The binder, an antibody Fv, covered a surface of a DUF2132 domain-containing protein made of helices and short loops, where arginine, lysine and histidine side chains lay among aromatic ones. Every structure and binding effect described here was computed, and none was measured.

Target: MNQPHTMALSRDPLHGITLETIVRTLVARHGWAKLGARVPIRCFRHHPTIQSSLTFLRKTPWARKQVEHLFVAELH

Starting design: VH: EVQLQESGPSLVKPSQTLSLTCSVTGDSVSSGWWNWIRKFPGNKLEYMGYISIEGATSYNPSLKSRISITRDTSKNQYYLQLNSVTTEDTATYYCARDGGMDYFDYWGQGTTLTVSS VL: DVLMTQTPLSLPVSLGDQASISCRSSQSLVSEGGYTFLEWYLQKPGQSPKLLIYKASNRASGVPDRFSGSGSGTDFTLKISRVEAEDLGVYYCFQSLEDPGTFGAGTKLELK

The predicted pose of the binder on its target:
Amino acid sequence: MNQPHTMALSRDPLHGITLETIVRTLVARHGWAKLGARVPIRCFRHHPTIQSSLTFLRKTPWARKQVEHLFVAELH
Amino acid sequence: EVQLQESGPSLVKPSQTLSLTCSVTGDSVSSGWWNWIRKFPGNKLEYMGYISIEGATSYNPSLKSRISITRDTSKNQYYLQLNSVTTEDTATYYCARDGGMDYFDYWGQGTTLTVSS
Amino acid sequence: DVLMTQTPLSLPVSLGDQASISCRSSQSLVSEGGYTFLEWYLQKPGQSPKLLIYKASNRASGVPDRFSGSGSGTDFTLKISRVEAEDLGVYYCFQSLEDPGTFGAGTKLELK
């Protein structure tokens, strides 16, 4: 008597997670210096703030993708 | 397409203040990093500084007390002011964009400024 | 400031030659994350500088594959496998790791 496994319901690791939550989590985990070393985009390396990073990432799909990939890679 | 265009005087006397304008089309000066770079006679390039997304500035320490970079987001322009110029400030001045990868992907044509009495 | 030393300062070539330009930095340009913050620009006569290579070895969009960048740490090379007339001009390396960013003195690629 086995219940169906629910793995399919958890296939989107970013479900319900805002870009703001992603950036705040990564900054809290690494600090700006290490974040900028791991994802070498300018918004993390020069006068970084949460607001300036969100402004840039919302307008810049290639940069947002890199940040999201790091977040997903660290979910363990 | 992003385009940048420098404008300003071509001749300035020593001790005066240089003021240059960079006019930007195809992108917003409130997004990205907006730089000034100059080329001296003899082809040496010098990075001068930038103004960024939230209006923060960073300047080459060699110019620190003389340089100011500002912007007007309603005109989509940013500006260079260099005080107390000498003949050593004779150069071609470029405005340039950094789109977030730490390199200059779009440049203006450059404007040549001569400092001479 | 990070000192960038380019050699040679002048490089006379014949069309079709291989060309090699060296750039050396006074400190490592490698970040903690393993990225190398070294760019190459070309300024052709009468034009503004144009990006050729970023992060030491990546060709910018539209740059022919006869251009290649290599190197690590403090020693970098730009190679042109077969020089064409459109390749003439002044080549600059630029370090983008430490503020202020700094350029090499330039290498003028010119016909013999």
């Amino acid at each position: 008597m086995n219940q169906p496994h629910t793995m399919a319901l958890s296939r989107d690791p970013l479900h319900g997670i805002t870009l703001e939550t992603i950036v705040r989590t990564l900054v809290a985990r690494h600090g700006w210096a290490k974040l900028g070393a791991r994802v070498p985009i300018r918004c993390f390396r020069h006068h970084p703030t949460i607001q300036s990073s969100l402004t840039f990432l919302r307008k810049t799909p290639w940069a947002r993708k890199q940040v999201e990939h790091l977040f997903v890679a660290e979910l363990h | 397409e992003v385009q940048l265009q420098e404008s300003g005087p071509s001749l300035v006397k020593p001790s005066q203040t240089l003021s240059l304008t960079c006019s930007v089309t195809g992108d917003s000066v409130s997004s990205g990093w907006w730089n000034w770079i100059r080329k001296f006679p003899g082809n040496k390039l010098e990075y001068m500084g930038y103004i960024s997304i939230e209006g923060a500035t960073s300047y080459n320490p060699s110019l620190k007390s003389r340089i100011s970079i500002t912007r007007d987001t309603s005109k989509n322009q940013y500006y260079l002011q260099l005080n107390s110029v000498t003949t050593e400030d004779t150069a071609t001045y470029y405005c340039a964009r950094d789109g977030g990868m730490d390199y200059f992907d779009y440049w203006g044509q450059g404007t040549t400024l001569t400092v001479s009495s | 400031d990070v000192l960038m030393t380019q050699t040679p300062l002048s490089l006379p070539v014949s069309l079709g030659d291989q060309a090699s330009i060296s750039c050396r930095s006074s400190q490592s340009l490698v970040s903690e994350g393993g990225y190398t913050f070294l760019e190459w620009y070309l300024q052709k006569p009468g034009q503004s500088p144009k990006l050729l290579i970023y992060k030491a070895s990546n060709r910018a969009s539209g740059v022919p594959d006869r251009f290649s960048g290599s190197g690590s740490g403090t020693d970098f090379t730009l190679k042109i496998s077969r020089v064409e007339a459109e390749d003439l001009g002044v080549y600059y390396c630029f370090q983008s790791l430490e503020d202020p960013g700094t350029f090499g003195a330039g290498t003028k690629l010119e016909l013999k």

Numbering runs sequentially along each chain. Binder residues are marked VH or VL, and all others belong to the target. Each variant was built on the current lead, initially the starting design, and compared with it.

VH p.Trp33Val was predicted to weaken binding greatly. The CDR-H1 tryptophan had rested against Arg42, Cys43 and Phe56, and with valine no reliable complex emerged. A small branched side chain probably could not span what the broad indole ring had covered.

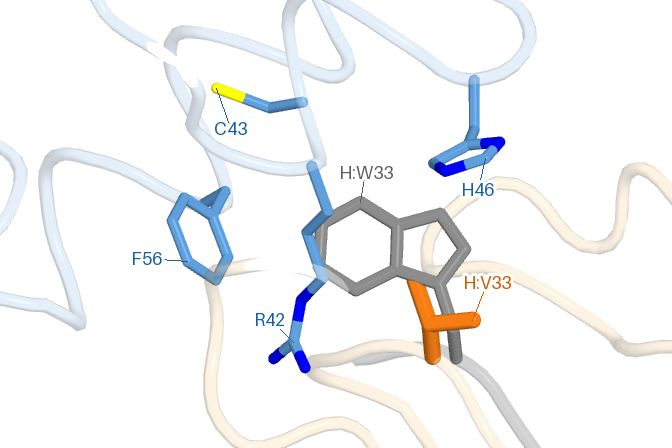
VH p.Trp33Val near Arg42, Cys43 and Phe56, with the old side chain gray, the new one orange and target residues blue. Throughout, dashed lines are the polar contacts of just the one model drawn; the text goes by what most predictions agree on, which may be fewer bonds.

VL p.Gly33Ser + p.Lys55Trp was strongly disfavored by the calculation. VL Gly33 in CDR-L1 had grazed Ala37, and VL Lys55 in CDR-L2 had grazed Pro40. Both replacements added bulk and may have crowded this edge, but the variant's placement was too uncertain to show it.

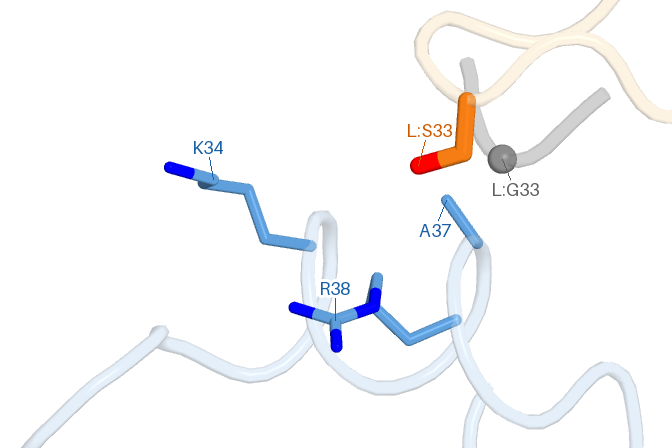
VL p.Gly33Ser near Lys34, Ala37 and Arg38.

Predicted binding fell sharply with VH p.Gly99Val + p.Asp102Ser + VL p.Tyr35Gly. In CDR-H3, VH Gly99 had lain lightly against Phe56 and Trp62, while VH Asp102 had formed salt bridges with Arg42 and Arg45. VL Tyr35 in CDR-L1 had covered Pro40. No dependable pose remained, and the lost charge, the lost ring or the added bulk could each have been responsible.

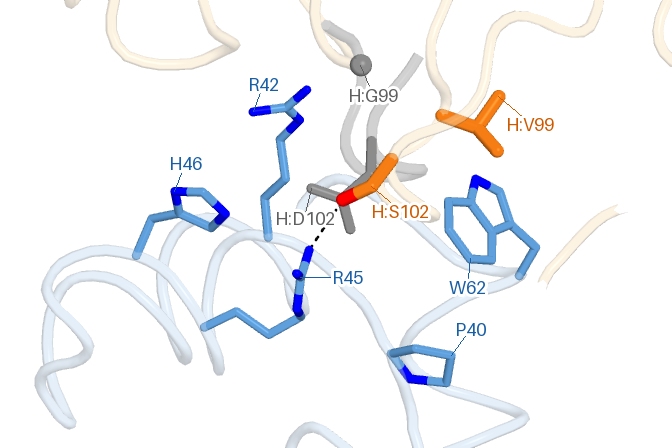
VH p.Gly99Val + p.Asp102Ser near Arg42, Arg45 and Trp62.

VH p.Gly100Glu + VL p.Gly33Met was also predicted to bind far more weakly. VH Gly100 in CDR-H3 had made a backbone-to-backbone hydrogen bond with Arg42, and VL Gly33 had sat beside Ala37. The variant could not be placed with confidence, perhaps because one or both sites lacked room for a long side chain.

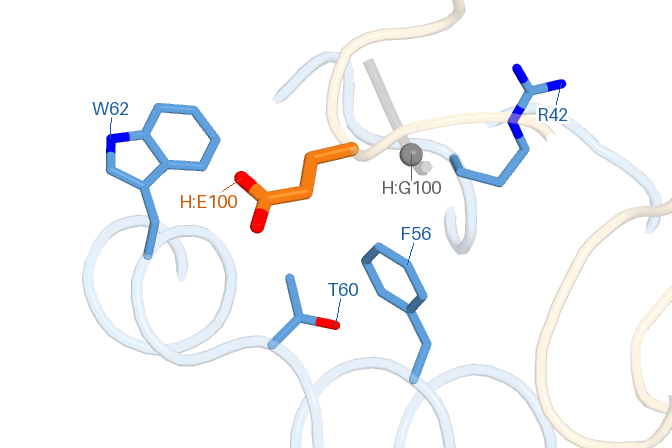
VH p.Gly100Glu near Arg42, Phe56 and Trp62.

On its own, VH p.Gly99Phe severely reduced predicted binding. The glycine had only brushed Phe56 and Trp62, yet an aromatic ring in its place left no credible pose. Together with the earlier valine variant, this suggested that CDR-H3 needed glycine's small size or backbone freedom here.

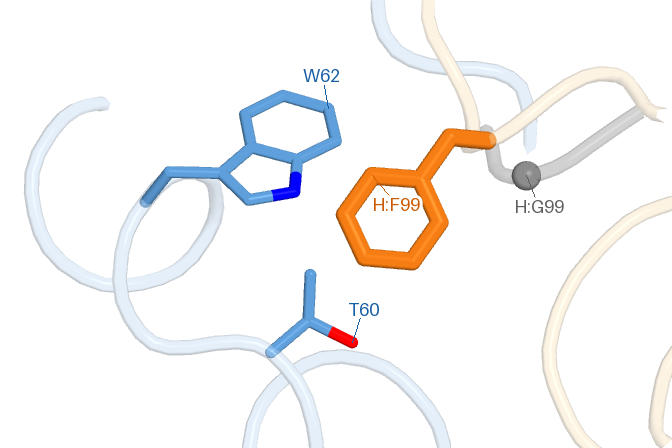
VH p.Gly99Phe near Thr60 and Trp62.

The calculation heavily disfavored VH p.Tyr50Lys. This CDR-H2 tyrosine had made only glancing contact with Arg42, His46 and His47, but the lysine variant found no settled position on the target. A positive charge near Arg42 may have been repelled, or the ring may have supported neighboring binder residues.

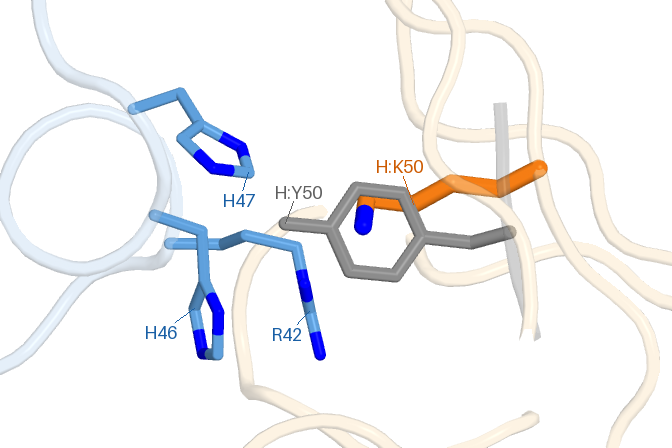
VH p.Tyr50Lys near Arg42, His46 and His47.

VH p.Met101Arg was predicted to strengthen binding and became the current lead. This CDR-H3 position lay against Trp62 both before and after, so the contacts alone did not explain the gain. One plausible reading was a cation–π attraction between arginine and the indole ring, which methionine could not offer.

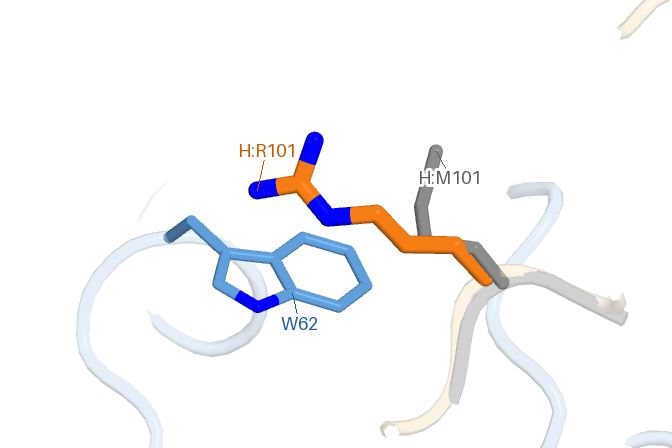
VH p.Met101Arg beside Trp62.

VH p.Glu54Tyr was predicted to impair binding severely. In the starting design, this CDR-H2 glutamate had leaned on Ser52 and hydrogen-bonded to its backbone and to Thr49. Tyrosine gave no trustworthy complex, possibly because a bulky neutral ring could not reproduce those polar contacts.

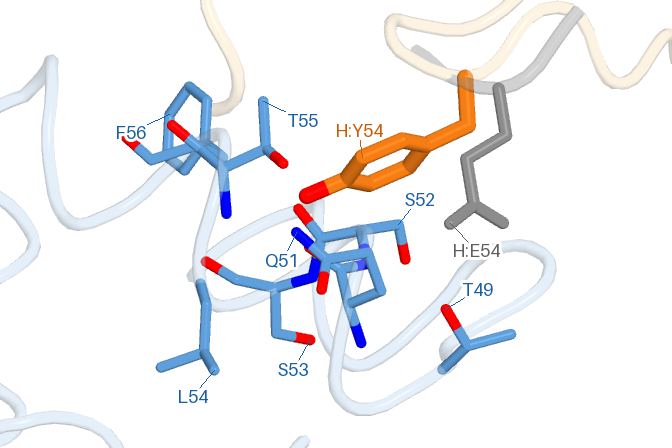
VH p.Glu54Tyr, laid onto the earlier design's pose, near Thr49, Ser52 and Thr55.

With VH p.Asp102Arg + VL p.Leu97Arg, predicted binding was greatly reduced. VH Asp102 had paired with Arg42 and Arg45, and the backbone of VL Leu97 in CDR-L3 had hydrogen-bonded to Arg45. The pose became unreliable. Trading an acid for more arginines beside this basic patch probably caused repulsion, although neither replacement was tested alone.

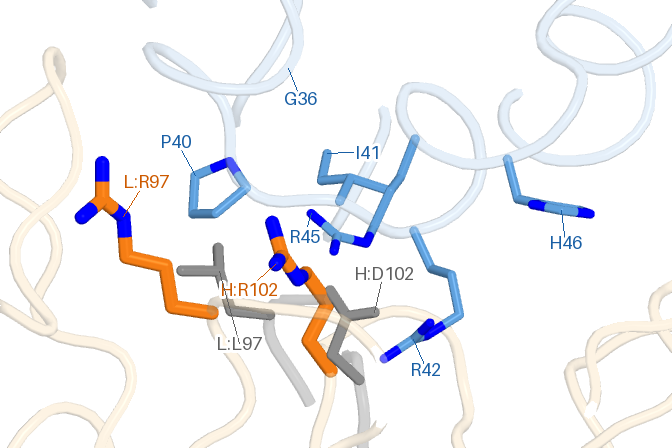
VH p.Asp102Arg + VL p.Leu97Arg near Arg42, Arg45 and His46.

VH p.Ser31Asn + p.Tyr50Trp + p.Gly100Asp was predicted to bind much more weakly. VH Ser31 in CDR-H1 had skimmed Phe56 and Lys59, VH Tyr50 had bordered Arg42, His46 and His47, and VH Gly100 had bonded to the Arg42 backbone. All three grew larger, and without a dependable model their effects could not be separated.

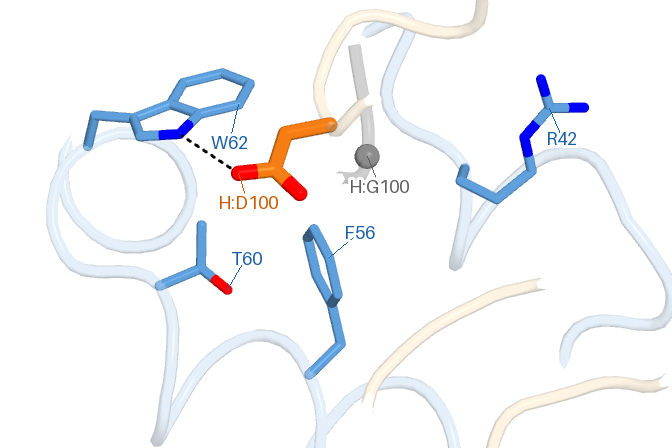
VH p.Gly100Asp near Arg42, Phe56 and Trp62.

VH p.Ser31Trp + VL p.Leu97Glu reduced predicted binding. The tryptophan gained packing against Thr55 and Lys59. However, VL Glu97 lost the backbone hydrogen bond to Arg45 and hardly reached that residue, despite its complementary charge. Nearby VL Asp99 also lost its hydrogen bond to His46. The weakened CDR-L3 contacts may have outweighed the new packing.

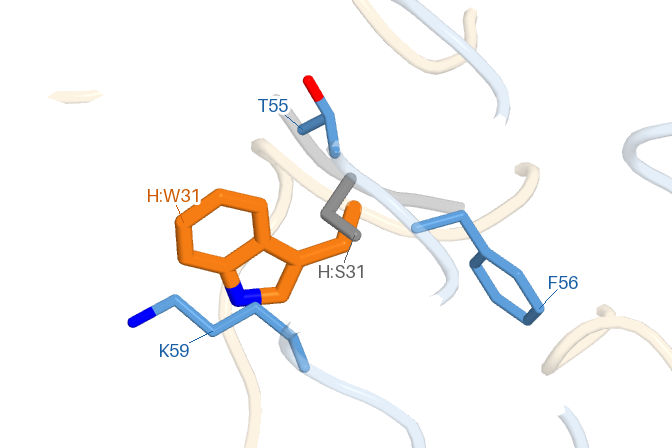
VH p.Ser31Trp near Thr55, Phe56 and Lys59.

Tested singly, VH p.Gly100Asp was strongly disfavored by the calculation and yielded no reliable pose. This replacement could therefore have accounted for the earlier triple variant's result. Even an acid was not tolerated beside Arg42, which suggested that the close backbone approach depended on glycine, whatever charge a side chain offered.

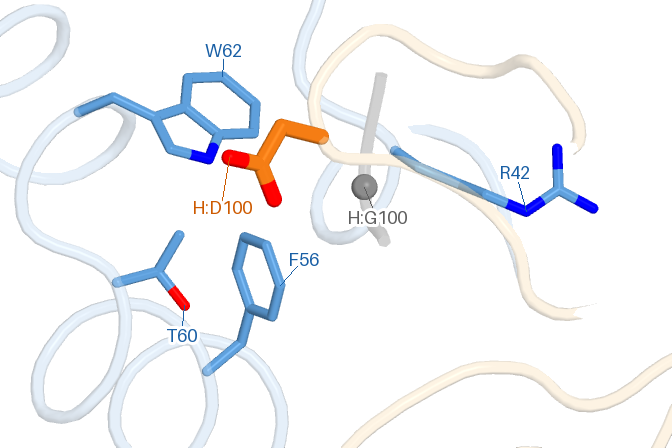
VH p.Gly100Asp, laid onto the earlier design's pose, near Arg42, Phe56 and Trp62.

Predicted binding was essentially unchanged by VH p.Ser31Pro + VL p.Asp99Val, and the current lead stayed. Proline sat more fully against Phe56 and Lys59 than serine had, and VH Tyr50 gained packing on Arg42. Valine gave up the CDR-L3 hydrogen bond to His46, while VH Ile53 lost its packing on Ser52 and VH Glu54 its bond to that residue's backbone. Gains and losses may have cancelled.

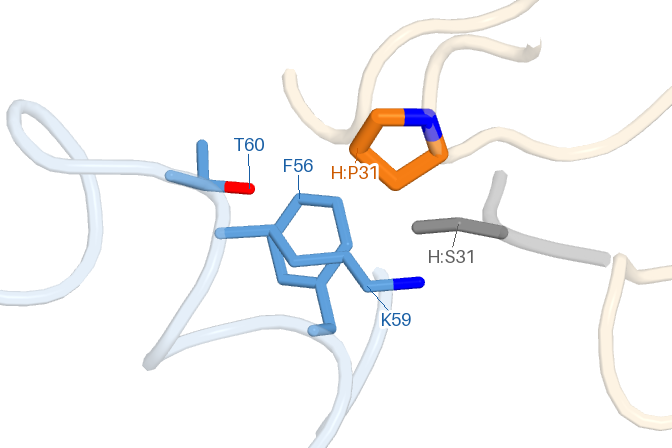
VH p.Ser31Pro near Phe56, Lys59 and Thr60.

VH p.Asp98Glu + p.Gly100Lys + VL p.Tyr35Ile was predicted to weaken binding drastically, leaving the complex undefined. VH Asp98 in CDR-H3 had formed a salt bridge with Arg42, and glutamate kept the charge but lengthened its reach. Isoleucine removed the ring over Pro40. Replacing VH Gly100 may have been enough by itself, so little could be concluded about the other replacements.

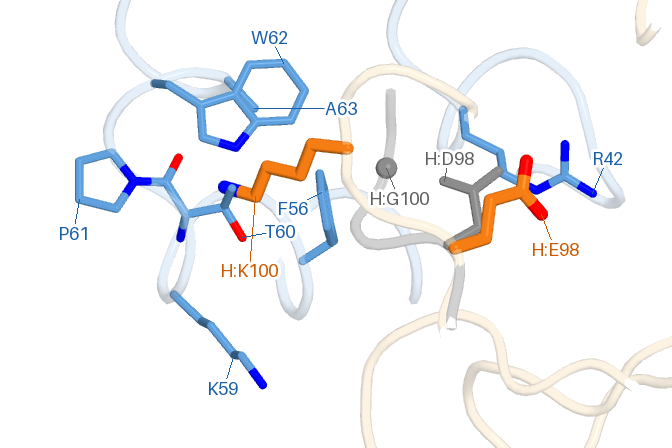
VH p.Asp98Glu + p.Gly100Lys, laid onto the earlier design's pose, near Arg42, Phe56 and Trp62.

VH p.Gly32His + VL p.Leu97Tyr was favored by the calculation, and both replacements were carried forward. The CDR-H1 glycine had made no consistent contact, whereas histidine settled against Phe56. VL Tyr97 kept the backbone hydrogen bond to Arg45. Elsewhere, VH Asp102 gained a hydrogen bond to His46, and VL Ser31 met Ala37 and bonded to its backbone. Packing of VH Ile53 on Ser52 and of VL Glu32 on Ala37 was lost. The benefit may have come partly from these wider shifts and could not be assigned to either replacement.

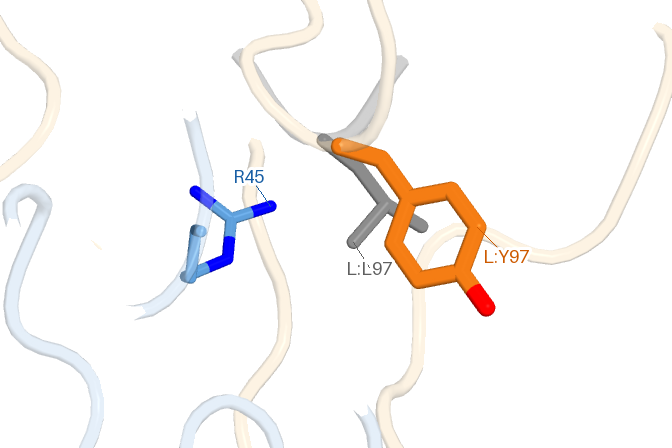
VL p.Leu97Tyr beside Arg45.

VH p.Ser30Thr + p.Ile53Tyr + VL p.Tyr35Phe was predicted to bind more tightly and became the current lead. In CDR-H1, where serine had made no lasting contact, VH Thr30 hydrogen-bonded through its backbone to Lys59. In CDR-H2, VH Tyr53 retained isoleucine's packing on Thr55 and Phe56, extended it to Ser52 and bonded to the Ser52 backbone. VL Phe35 still covered Pro40, now joined by VL Lys55. Meanwhile, VH His32 left Phe56, VH Tyr50 lost a hydrogen bond to His47, and VH Glu54 drew away from Gln51. Tyrosine's combination of ring and hydroxyl plausibly suited this helix, but no variant isolated its contribution.

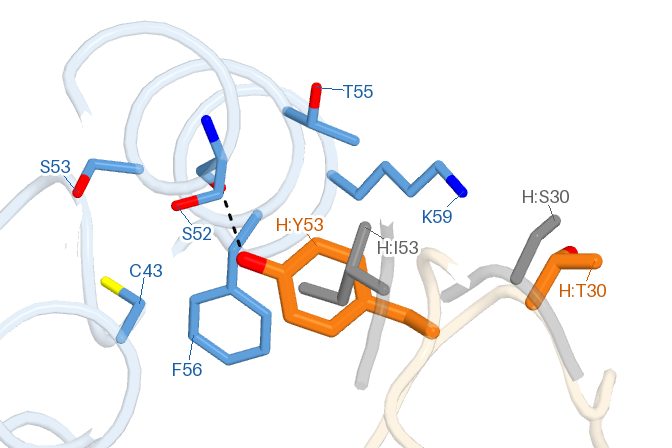
VH p.Ser30Thr + p.Ile53Tyr near Ser52, Thr55, Phe56 and Lys59.

This was the best design overall, with a confidently modelled interface and predicted binding far better than at the start. It carried VH p.Ser30Thr + p.Gly32His + p.Ile53Tyr + p.Met101Arg + VL p.Tyr35Phe + p.Leu97Tyr.

Final design: VH: EVQLQESGPSLVKPSQTLSLTCSVTGDSVTSHWWNWIRKFPGNKLEYMGYISYEGATSYNPSLKSRISITRDTSKNQYYLQLNSVTTEDTATYYCARDGGRDYFDYWGQGTTLTVSS VL: DVLMTQTPLSLPVSLGDQASISCRSSQSLVSEGGFTFLEWYLQKPGQSPKLLIYKASNRASGVPDRFSGSGSGTDFTLKISRVEAEDLGVYYCFQSYEDPGTFGAGTKLELK

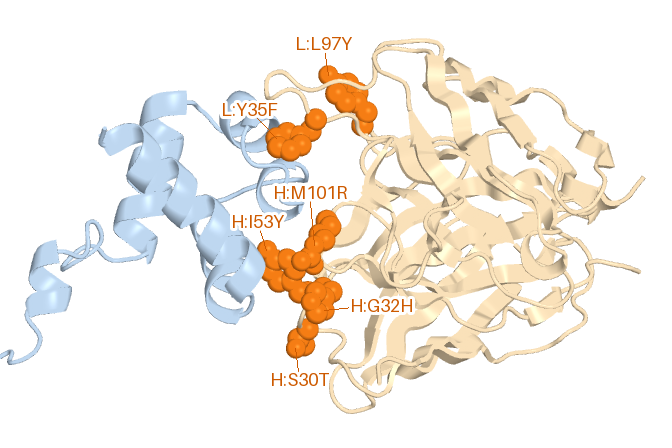
The final complex, with the target pale blue, the binder pale orange and side chains that differ from the start as orange spheres.

The predictions favored an interface centered on Arg42 and Arg45, with aspartates at VH 98 and 102 for salt bridges, glycines at VH 99 and 100, and tryptophan at VH 33 across Arg42, Cys43 and Phe56. Around that center, they favored arginine at VH 101 against Trp62, tyrosine at VH 50, and glutamate at VH 54 beside Ser52 and Thr55. With support only from combined replacements, they also favored tyrosine at VH 53, an aromatic ring at VL 35 over Pro40, glycine at VL 33 beside Ala37, and an uncharged residue at VL 97 that preserved the backbone bond to Arg45. They argued against adding side chains to the CDR-H3 glycines, even acidic ones, against shrinking VH Trp33, and against bringing positive charge close to Arg42 and Arg45.